Target, a PadR family transcriptional regulator: MNIENTQSQMRKGVLEYCILSIIKRGEAYPGDIIEEMKNAGLQLLEGTLYPLLNRLKNAEVLSYQWVESTSGPPRKYFSLTEKGCAFYSLLETTWNELATGVETLTRQKSDDICADLEASSEADEEEKSEDRVESVTDNNGDE

Starting binder, an 88-residue minibinder: GASLYRALARLFYNQFDAFLDRAQREAAANGDDDEEDEEELARKEMALEDLMEELWAKLRKAADADDDDSAIEALIRYDRRFIRIINS

Modelled complex:
């Protein structure tokens, strides 16, 4: 399969948790959610967010109200329901377990086949006389 | 001025909410969850929000200029575009 589909599926599992975490801090309209996700380094398209919010609302995890504004049109603000708070707690537990397991498996020091394959490719390339000494000889100024 | 904004906000809120309520009931009556129908509804919702932002900008400009004719024109164009989006 293509890499973009794999990356999308990898991210999908955490998007609901992140979105609910934002709403848990206070009611939010979709524009706020998109901006907060962007500031956290997580790109979120409106085309992905709106169906997700509607599903969560239909499942009674979220509710919304129209909030009038003097500076623009009314906006749809989402809040967690009591069911939503319970659902969020389950997601938080699941995420903590997943994150711990992932860290355990990915932080282990072991043989690295990717490094071995990369080293073989570099060995096939003749390296010309180039300064191999990287310029990064740091002075550790902190004591 | 300000009372016009509030009256228009209530009108647009009611139209928008009525559309969403009807679309959600029609989806429930069809039975199975259909991701294409959900994506279609989401696209219409996003288009309607963009339309509302555009309309409010025009109404604010008309109010600042005390220009009722421009406000009426913007409302007429909004109504036609609203109908096109929900029927698309």
């Amino acid at each position: 399969m293509n890499i973009e589909n794999t990356q999308s599926q990898m991210r999908k599992g955490v998007l609901e948790y992140c979105i609910l975490s934002i709403i848990k801090r206070g009611e939010a309209y979709p524009g706020d959610i998109i901006e907060e996700m962007k500031n956290a380094g997580l790109q979120l398209l409106e085309g992905t967010l709106y169906p997700l919010l509607n599903r969560l609302k239909n499942a009674e995890v979220l509710s919304y109200q129209w909030v009038e504004s003097t500076s623009g049109p009314p906006r749809k603000y989402f809040s967690l329901t009591e069911k939503g708070c319970a659902f969020y707690s389950l997601l938080e537990t699941t995420w903590n377990e997943l994150a711990t397991g992932v860290e355990t498996l990915t932080r282990q020091k072991s043989d690295d086949i990717c490094a071995d394959l990369e080293a073989s490719s570099e060995a096939d390339e003749e390296e010309k006389s180039e300064d191999r000494v990287e310029s990064v000889t740091d002075n550790n100024g902190d004591e | 001025g300000a009372s016009l904004y509030r009256a228009l906000a209530r009108l647009f809120y009611n139209q928008f909410d009525a559309f969403l309520d009807r679309a959600q009931r029609e989806a429930a009556a069809n039975g199975d969850d259909d991701e294409e129908d959900e994506e279609e509804l989401a696209r219409k919702e996003m288009a309607l929000e963009d339309l509302m932002e555009e309309l409010w900008a025009k109404l604010r400009k008309a109010a600042d200029a005390d220009d009722d004719d421009s406000a009426i024109e913007a409302l007429i164009r909004y109504d036609r575009r609203f109908i096109r989006i929900i029927n698309s």

The target site has a helical part (Glu46, Gly47, Tyr50, Pro51, Asn54, Arg55, Lys57, Asn58), strand residues (Tyr64, Trp66, Lys76) and a loop (Glu68, Ser71, Gly72, Pro73, Pro74). The binder's helix 1 lies mainly against Trp66, while its helix 2 runs from Arg55 past Tyr50 to the loop.

Every structure and binding outcome here is a computational prediction, not a measurement. Each candidate is built from, and compared with, the best design so far, called the incumbent. Changed residues always belong to the binder.

## Candidate 1: Glu53Met

Glu53, in helix 2, rests on the target's Pro73 and forms a salt bridge with its Arg75. Binding under Glu53Met is predicted to be impaired. The variant has no reliable placement on the target. Methionine could still cover a proline but cannot pair with arginine, so the missing charge may be responsible.

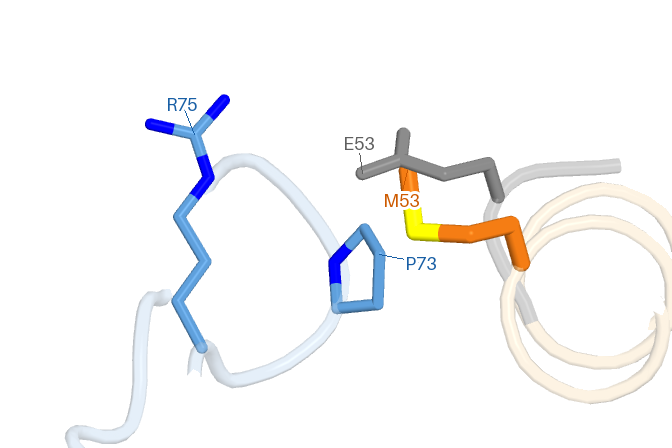
Glu53Met beside the target's Pro73 and Arg75, with the old side chain gray, the new one orange and target residues blue. The close-ups each come from a single predicted structure, whose polar contacts are dashed; the discussion ignores those that don't recur across predictions.

## Candidate 2: Ala42Tyr

Ala42, in helix 2, sits against the target's Tyr50 and Pro51. Ala42Tyr appears detrimental to predicted binding, and the complex becomes uncertain. Where a methyl group already reaches the target, there is probably no room for an aromatic ring.

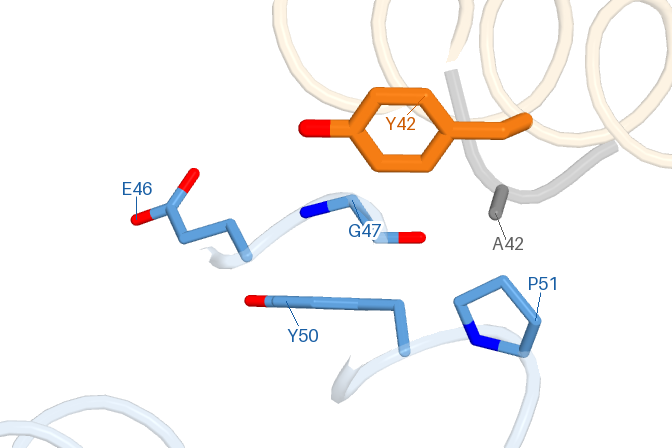
Ala42Tyr with the target's Glu46, Gly47, Tyr50 and Pro51.

## Candidate 3: Leu20Arg and Arg60Ile

Leu20, in helix 1, grazes the target's Trp66 and Lys76, and Arg60, in helix 2, grazes its Ser71. The double variant is predicted to bind the target worse. No dependable arrangement emerges. A new positive charge near Lys76 could be unfavorable, but the two changes cannot be separated.

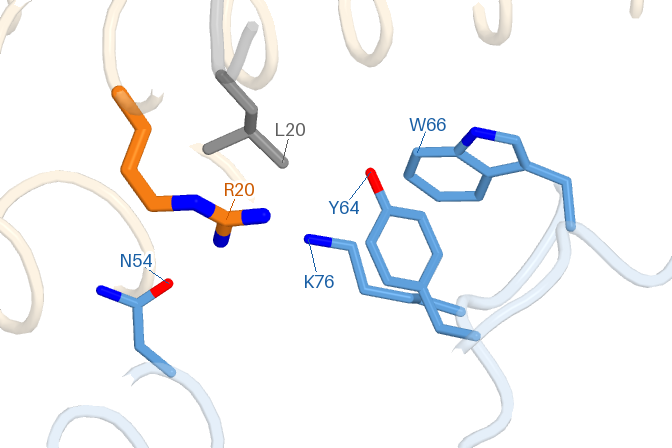
Leu20Arg with the target's Asn54, Tyr64, Trp66 and Lys76.

## Candidate 4: Tyr13Trp and Arg60Tyr

Tyr13, in helix 1, lies on the target's Trp66 and Pro74, while Arg60 only brushes Ser71. Predicted binding is preserved under this pair, so the incumbent stays. Trp13 contacts Pro73 and Pro74 but leaves Trp66. Tyr60 leans on Ser71 and hydrogen-bonds to the backbone of the target's Thr70. Gains at the loop may offset the lost contact.

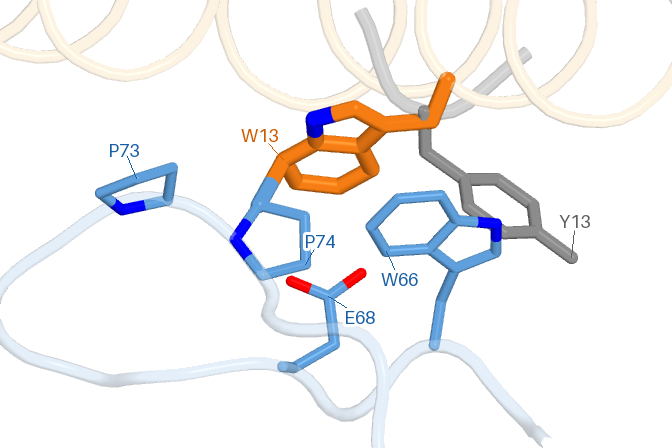
Tyr13Trp with the target's Trp66, Glu68, Pro73 and Pro74.

## Candidate 5: Glu45Asn

Glu45, in helix 2, lies against the target's Tyr50, hydrogen-bonds to Asn54 and forms a salt bridge with Lys76. Glu45Asn appears harmful to modelled binding, and the binder's position becomes unclear. Asparagine is shorter and neutral, so it probably cannot link Asn54 and Lys76 as glutamate does.

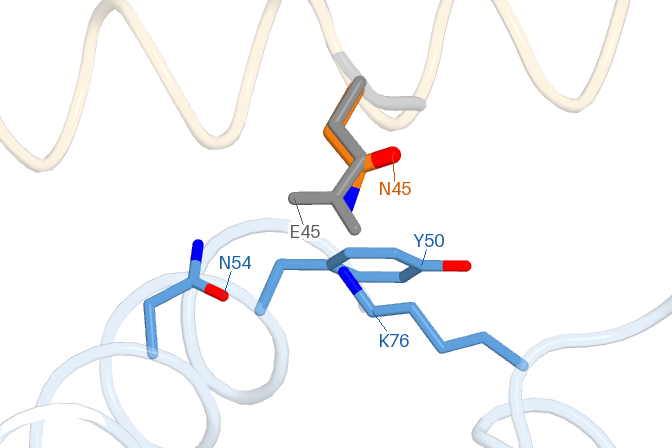
Glu45Asn, laid onto the earlier design's pose, with the target's Tyr50, Asn54 and Lys76.

## Candidate 6: Met46Tyr and Arg60His

The binder's Met46, in helix 2, covers the target's Glu46, Gly47 and Tyr50, and Arg60 has only its light touch on Ser71. The variant is expected to bind the target worse. It yields no trustworthy complex. A rigid ring may fit poorly so close to the target helix, though His60 could also contribute.

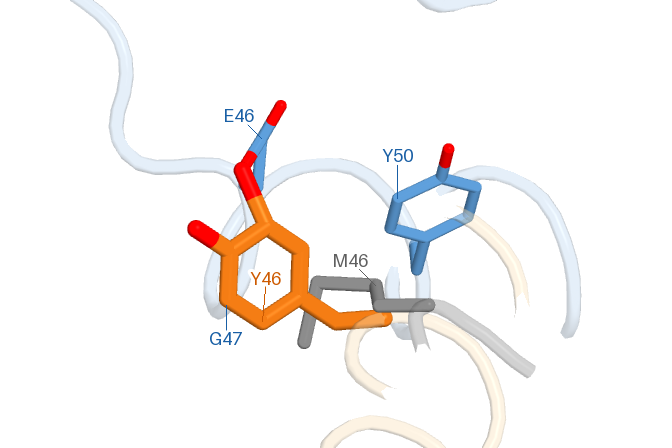
Met46Tyr with the target's Glu46, Gly47 and Tyr50.

## Candidate 7: Tyr13Arg

Tyr13 rests its ring on the target's Trp66 and Pro74. Binding under Tyr13Arg is predicted to improve, and this candidate becomes the incumbent.

Arg13 keeps the Trp66 contact but not the one with Pro74. Elsewhere, the binder's Phe12 meets Trp66, its Gln24 hydrogen-bonds to Asn58, and its Trp56 hydrogen-bonds to the Gly72 backbone, while its Arg10 loses a salt bridge to Glu68. Arginine can lie favorably against a tryptophan ring, and its flexibility may let the neighbors settle.

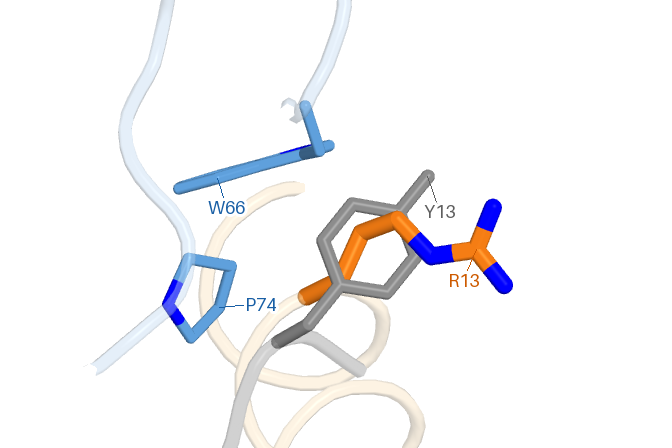
Tyr13Arg with the target's Trp66 and Pro74.

## Candidate 8: Glu38Ala and Glu53Tyr

In helix 2, Glu38 lies along the target's Arg55 and pairs with its charge, while Glu53 touches Pro73 and pairs with Arg75. Together the changes appear severely detrimental to predicted binding. The binder has no clear placement. Removing a salt bridge at each end of this helix's contact surface is a plausible cause, although each change's share is unknown.

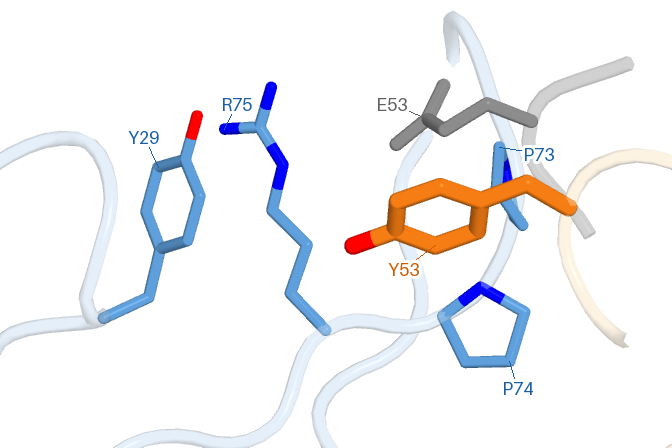
Glu53Tyr with the target's Tyr29, Pro73, Pro74 and Arg75.

## Candidate 9: Phe16Val

Phe16, in helix 1, presses against the target's Trp66. The Phe16Val variant is predicted to bind the target better and becomes the incumbent, carrying Arg13 with it. Val16 still reaches Trp66, and the binder's Gln24 loses a hydrogen bond to Lys57. The contacts do not explain the gain, but a smaller side chain may ease crowding around the tryptophan.

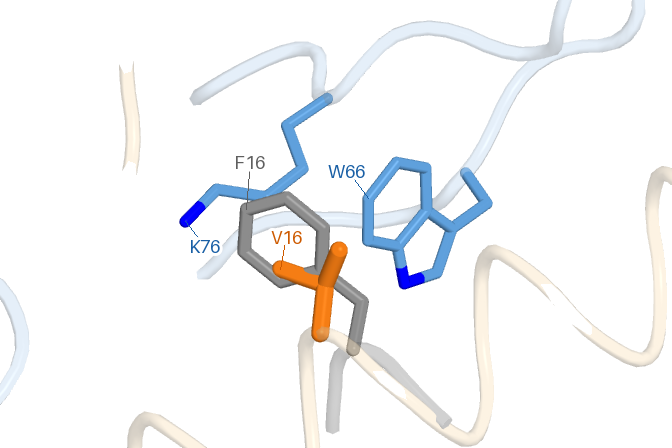
Phe16Val with the target's Trp66 and Lys76.

## Candidate 10: Glu45Asn

This change returns in a binder that now has Arg13 and Val16, where Glu45 still engages the target's Tyr50, Asn54 and Lys76. Predicted binding is greatly impaired, again without a reliable complex. The changes in helix 1 evidently do not make up for losing this glutamate.

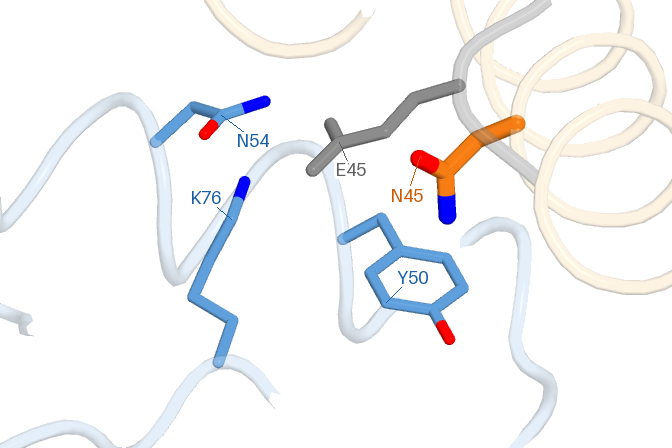
Glu45Asn with the target's Tyr50, Asn54 and Lys76.

## Candidate 11: Glu45Leu

Leucine puts a hydrocarbon where Glu45 touches the target's Tyr50 and makes polar bonds to Asn54 and Lys76. Glu45Leu appears highly detrimental to computed binding. The docking is uncertain. Leucine could in principle cover Tyr50 but offers nothing to the polar partners, which suggests that packing alone is insufficient.

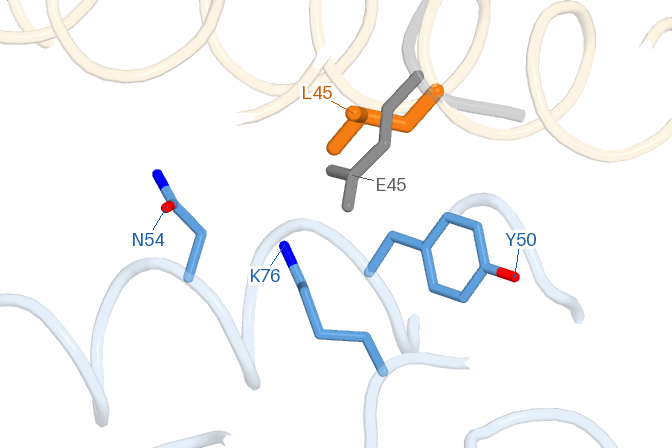
Glu45Leu with the target's Tyr50, Asn54 and Lys76.

## Candidate 12: Phe12Trp

Phe12, in helix 1, contacts the target's Trp66 and Pro74. The Phe12Trp variant is predicted to bind the target worse. Trp12 makes no consistent contact with the target, although the binder's Met52 now reaches Trp66 and its Arg60 hydrogen-bonds to the Thr70 backbone. The larger ring probably does not fit the space that phenylalanine fills.

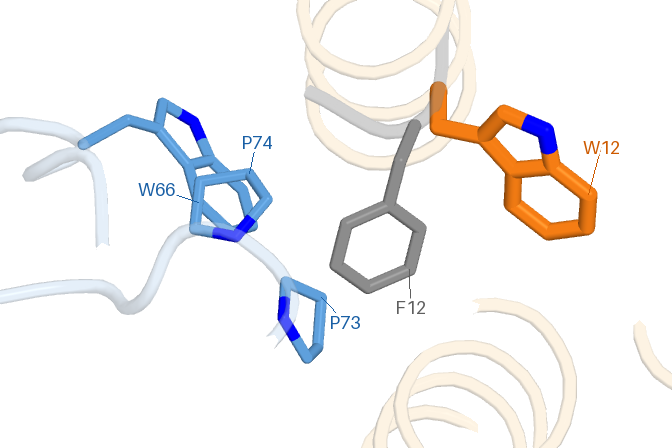
Phe12Trp with the target's Trp66, Pro73 and Pro74.

## Candidate 13: Glu45His

Histidine brings a polar ring to the place where Glu45 meets the target's Tyr50, Asn54 and Lys76. Binding under Glu45His is predicted to be badly impaired, and no convincing placement is found. Histidine can hydrogen-bond, but like asparagine and leucine it lacks a negative charge. The pairing with Lys76 therefore seems important.

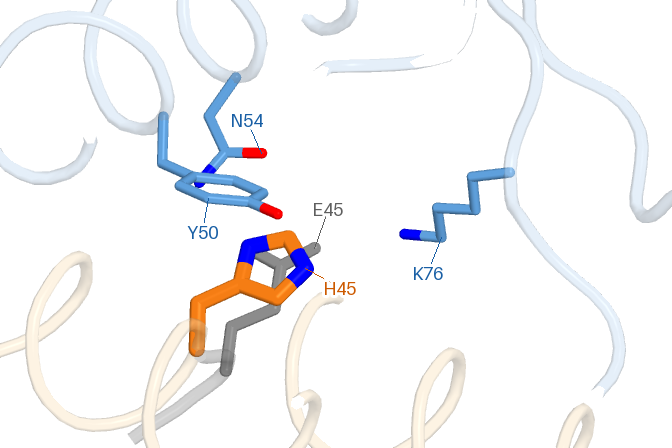
Glu45His with the target's Tyr50, Asn54 and Lys76.

## Candidate 14: Asp17Trp and Asp21Glu

In helix 1, Asp17 both touches and hydrogen-bonds to the target's Tyr64 and Trp66, while Asp21 skims Lys57. The pair appears very damaging to predicted binding, leaving the complex poorly defined. Asp17Trp is the likelier cause, since it swaps a compact hydrogen-bond acceptor for a bulky ring, but neither change is tested alone.

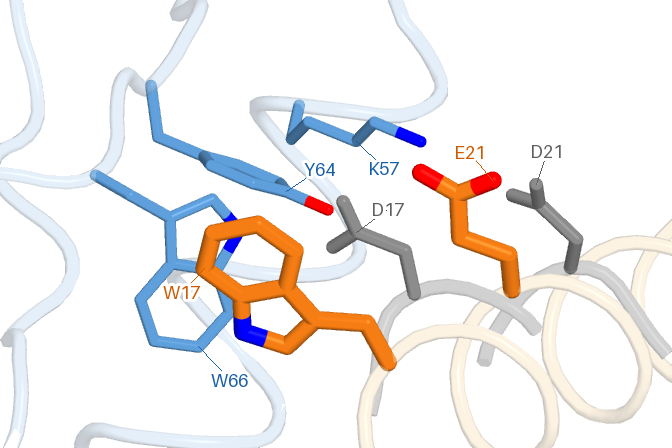
Asp17Trp and Asp21Glu, laid onto the earlier design's pose, with the target's Lys57, Tyr64 and Trp66.

## Candidate 15: Glu38Val

Glu38 lies against the target's Arg55 and forms a salt bridge with it. The Glu38Val variant is expected to bind the target worse. Val38 touches Arg55 and also Pro51, but the salt bridge is gone. Extra nonpolar contact apparently does not replace the charge pair, a reading consistent with the earlier variant containing Ala38.

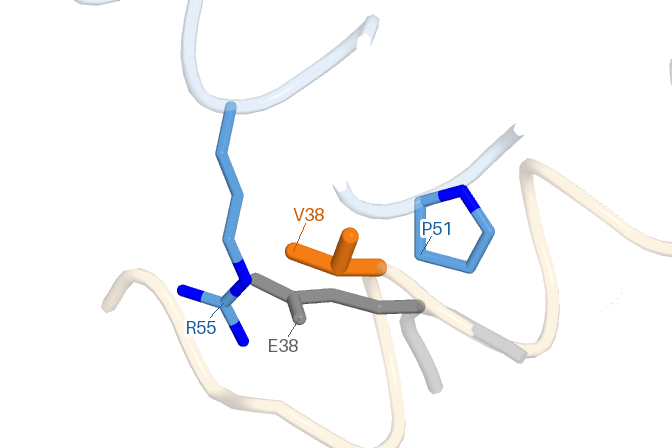
Glu38Val with the target's Pro51 and Arg55.

## Candidate 16: Ala9Met

Ala9, in helix 1, touches the target's Pro74. Modelled binding is preserved under Ala9Met, and the incumbent stays. Met9 touches the same proline. The binder's Arg10 regains its salt bridge with Glu68, its Gln24 shifts from Asn58 to a hydrogen bond and packing with Asn54, and its Trp56 leaves Pro74. These shifts may roughly cancel.

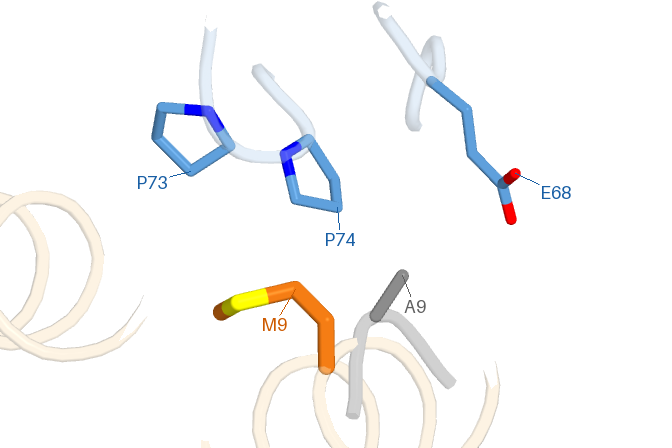
Ala9Met with the target's Glu68, Pro73 and Pro74.

## Candidate 17: Glu49Met

Glu49, in helix 2, rests on the target's Tyr50 and hydrogen-bonds to it. Glu49Met appears detrimental to predicted binding. Met49 spreads across Tyr50, Trp66 and Lys76 but loses the hydrogen bond, and the binder's Asp50 comes close to the like-charged target Glu46. The lost bond and the repulsion probably outweigh the broader packing.

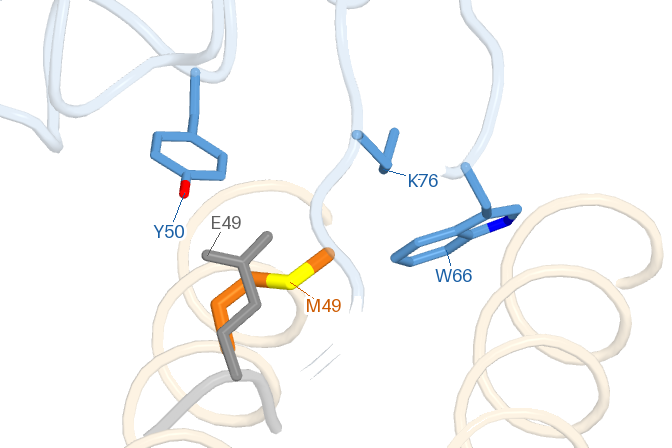
Glu49Met with the target's Tyr50, Trp66 and Lys76.

## Candidate 18: Ala23Gly and Met46Ile

Ala23, in helix 1, has no consistent target contact, while the binder's Met46 lies on the target's Glu46 and Tyr50. The variant is predicted to bind the target better and becomes the incumbent, with both changes kept.

Gly23 makes no steady contact either, Ile46 keeps the same partners, and the binder's Trp56 loses its hydrogen bond to the Gly72 backbone. Compact, less flexible isoleucine may suit this surface, but the contacts do not account for the gain, and neither change can be credited alone.

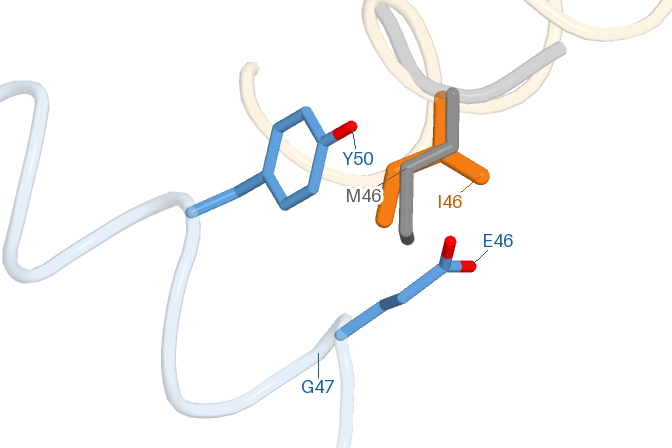
Met46Ile with the target's Glu46, Gly47 and Tyr50.

## Candidate 19: Gln24Met

Gln24, in helix 1, leans on the target's Asn58. Predicted binding is preserved under Gln24Met, so the incumbent stays. Met24 touches both Asn54 and Asn58. Gln24 has no hydrogen bond to the target in the incumbent, which may be why a nonpolar side chain of similar length does about as well.

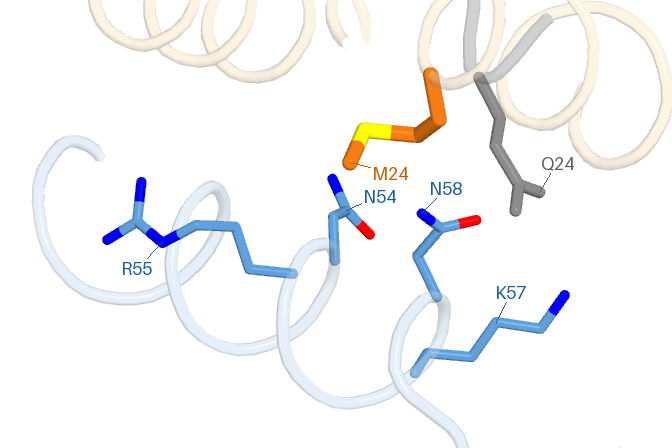
Gln24Met with the target's Asn54, Arg55, Lys57 and Asn58.

## The final design

The best design is candidate 18, which carries Tyr13Arg, Phe16Val, Ala23Gly and Met46Ile. It is predicted to bind far better than the starting binder, and its interface is modelled with confidence.

Final sequence: GASLYRALARLFRNQVDAFLDRGQREAAANGDDDEEDEEELARKEIALEDLMEELWAKLRKAADADDDDSAIEALIRYDRRFIRIINS

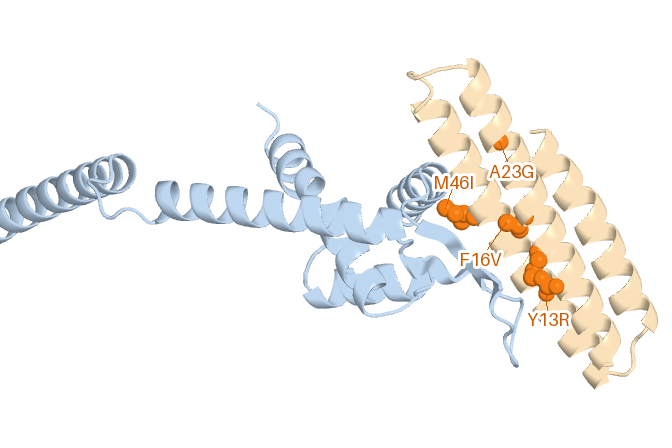
The final complex, with the target pale blue, the binder pale orange and side chains that differ from the start as orange spheres.

## What the target wants

The predictions favor acidic residues along binder helix 2. The clearest case is Glu45, which engages the target's Tyr50, Asn54 and Lys76, and where every replacement tried lowers predicted binding. Glu38 is favored opposite Arg55, and Glu49 for its hydrogen bond to Tyr50. Glu53 is also worth keeping, although in the final model it touches Pro73 without the Arg75 salt bridge. Among these acids, the predictions favor a small Ala42 against Tyr50 and Pro51, and an aliphatic residue such as isoleucine at binder position 46.

On helix 1, they favor surrounding the target's Trp66 with Phe12, Arg13, a small hydrophobic Val16, and Asp17, which hydrogen-bonds to both Tyr64 and Trp66. In the final model Arg13 also reaches Pro74 and pairs with Glu68. The binder's Met52 and Trp56 cover the target loop around Pro73, but no candidate changes them. Binder positions 9 and 24 accept methionine with little predicted effect.

The predictions argue against trading a salt bridge or hydrogen bond for more nonpolar contact, as at binder positions 38 and 49. They also disfavor larger rings at positions 12 and 42, and possibly at 17 and 46, where the evidence comes only from paired changes.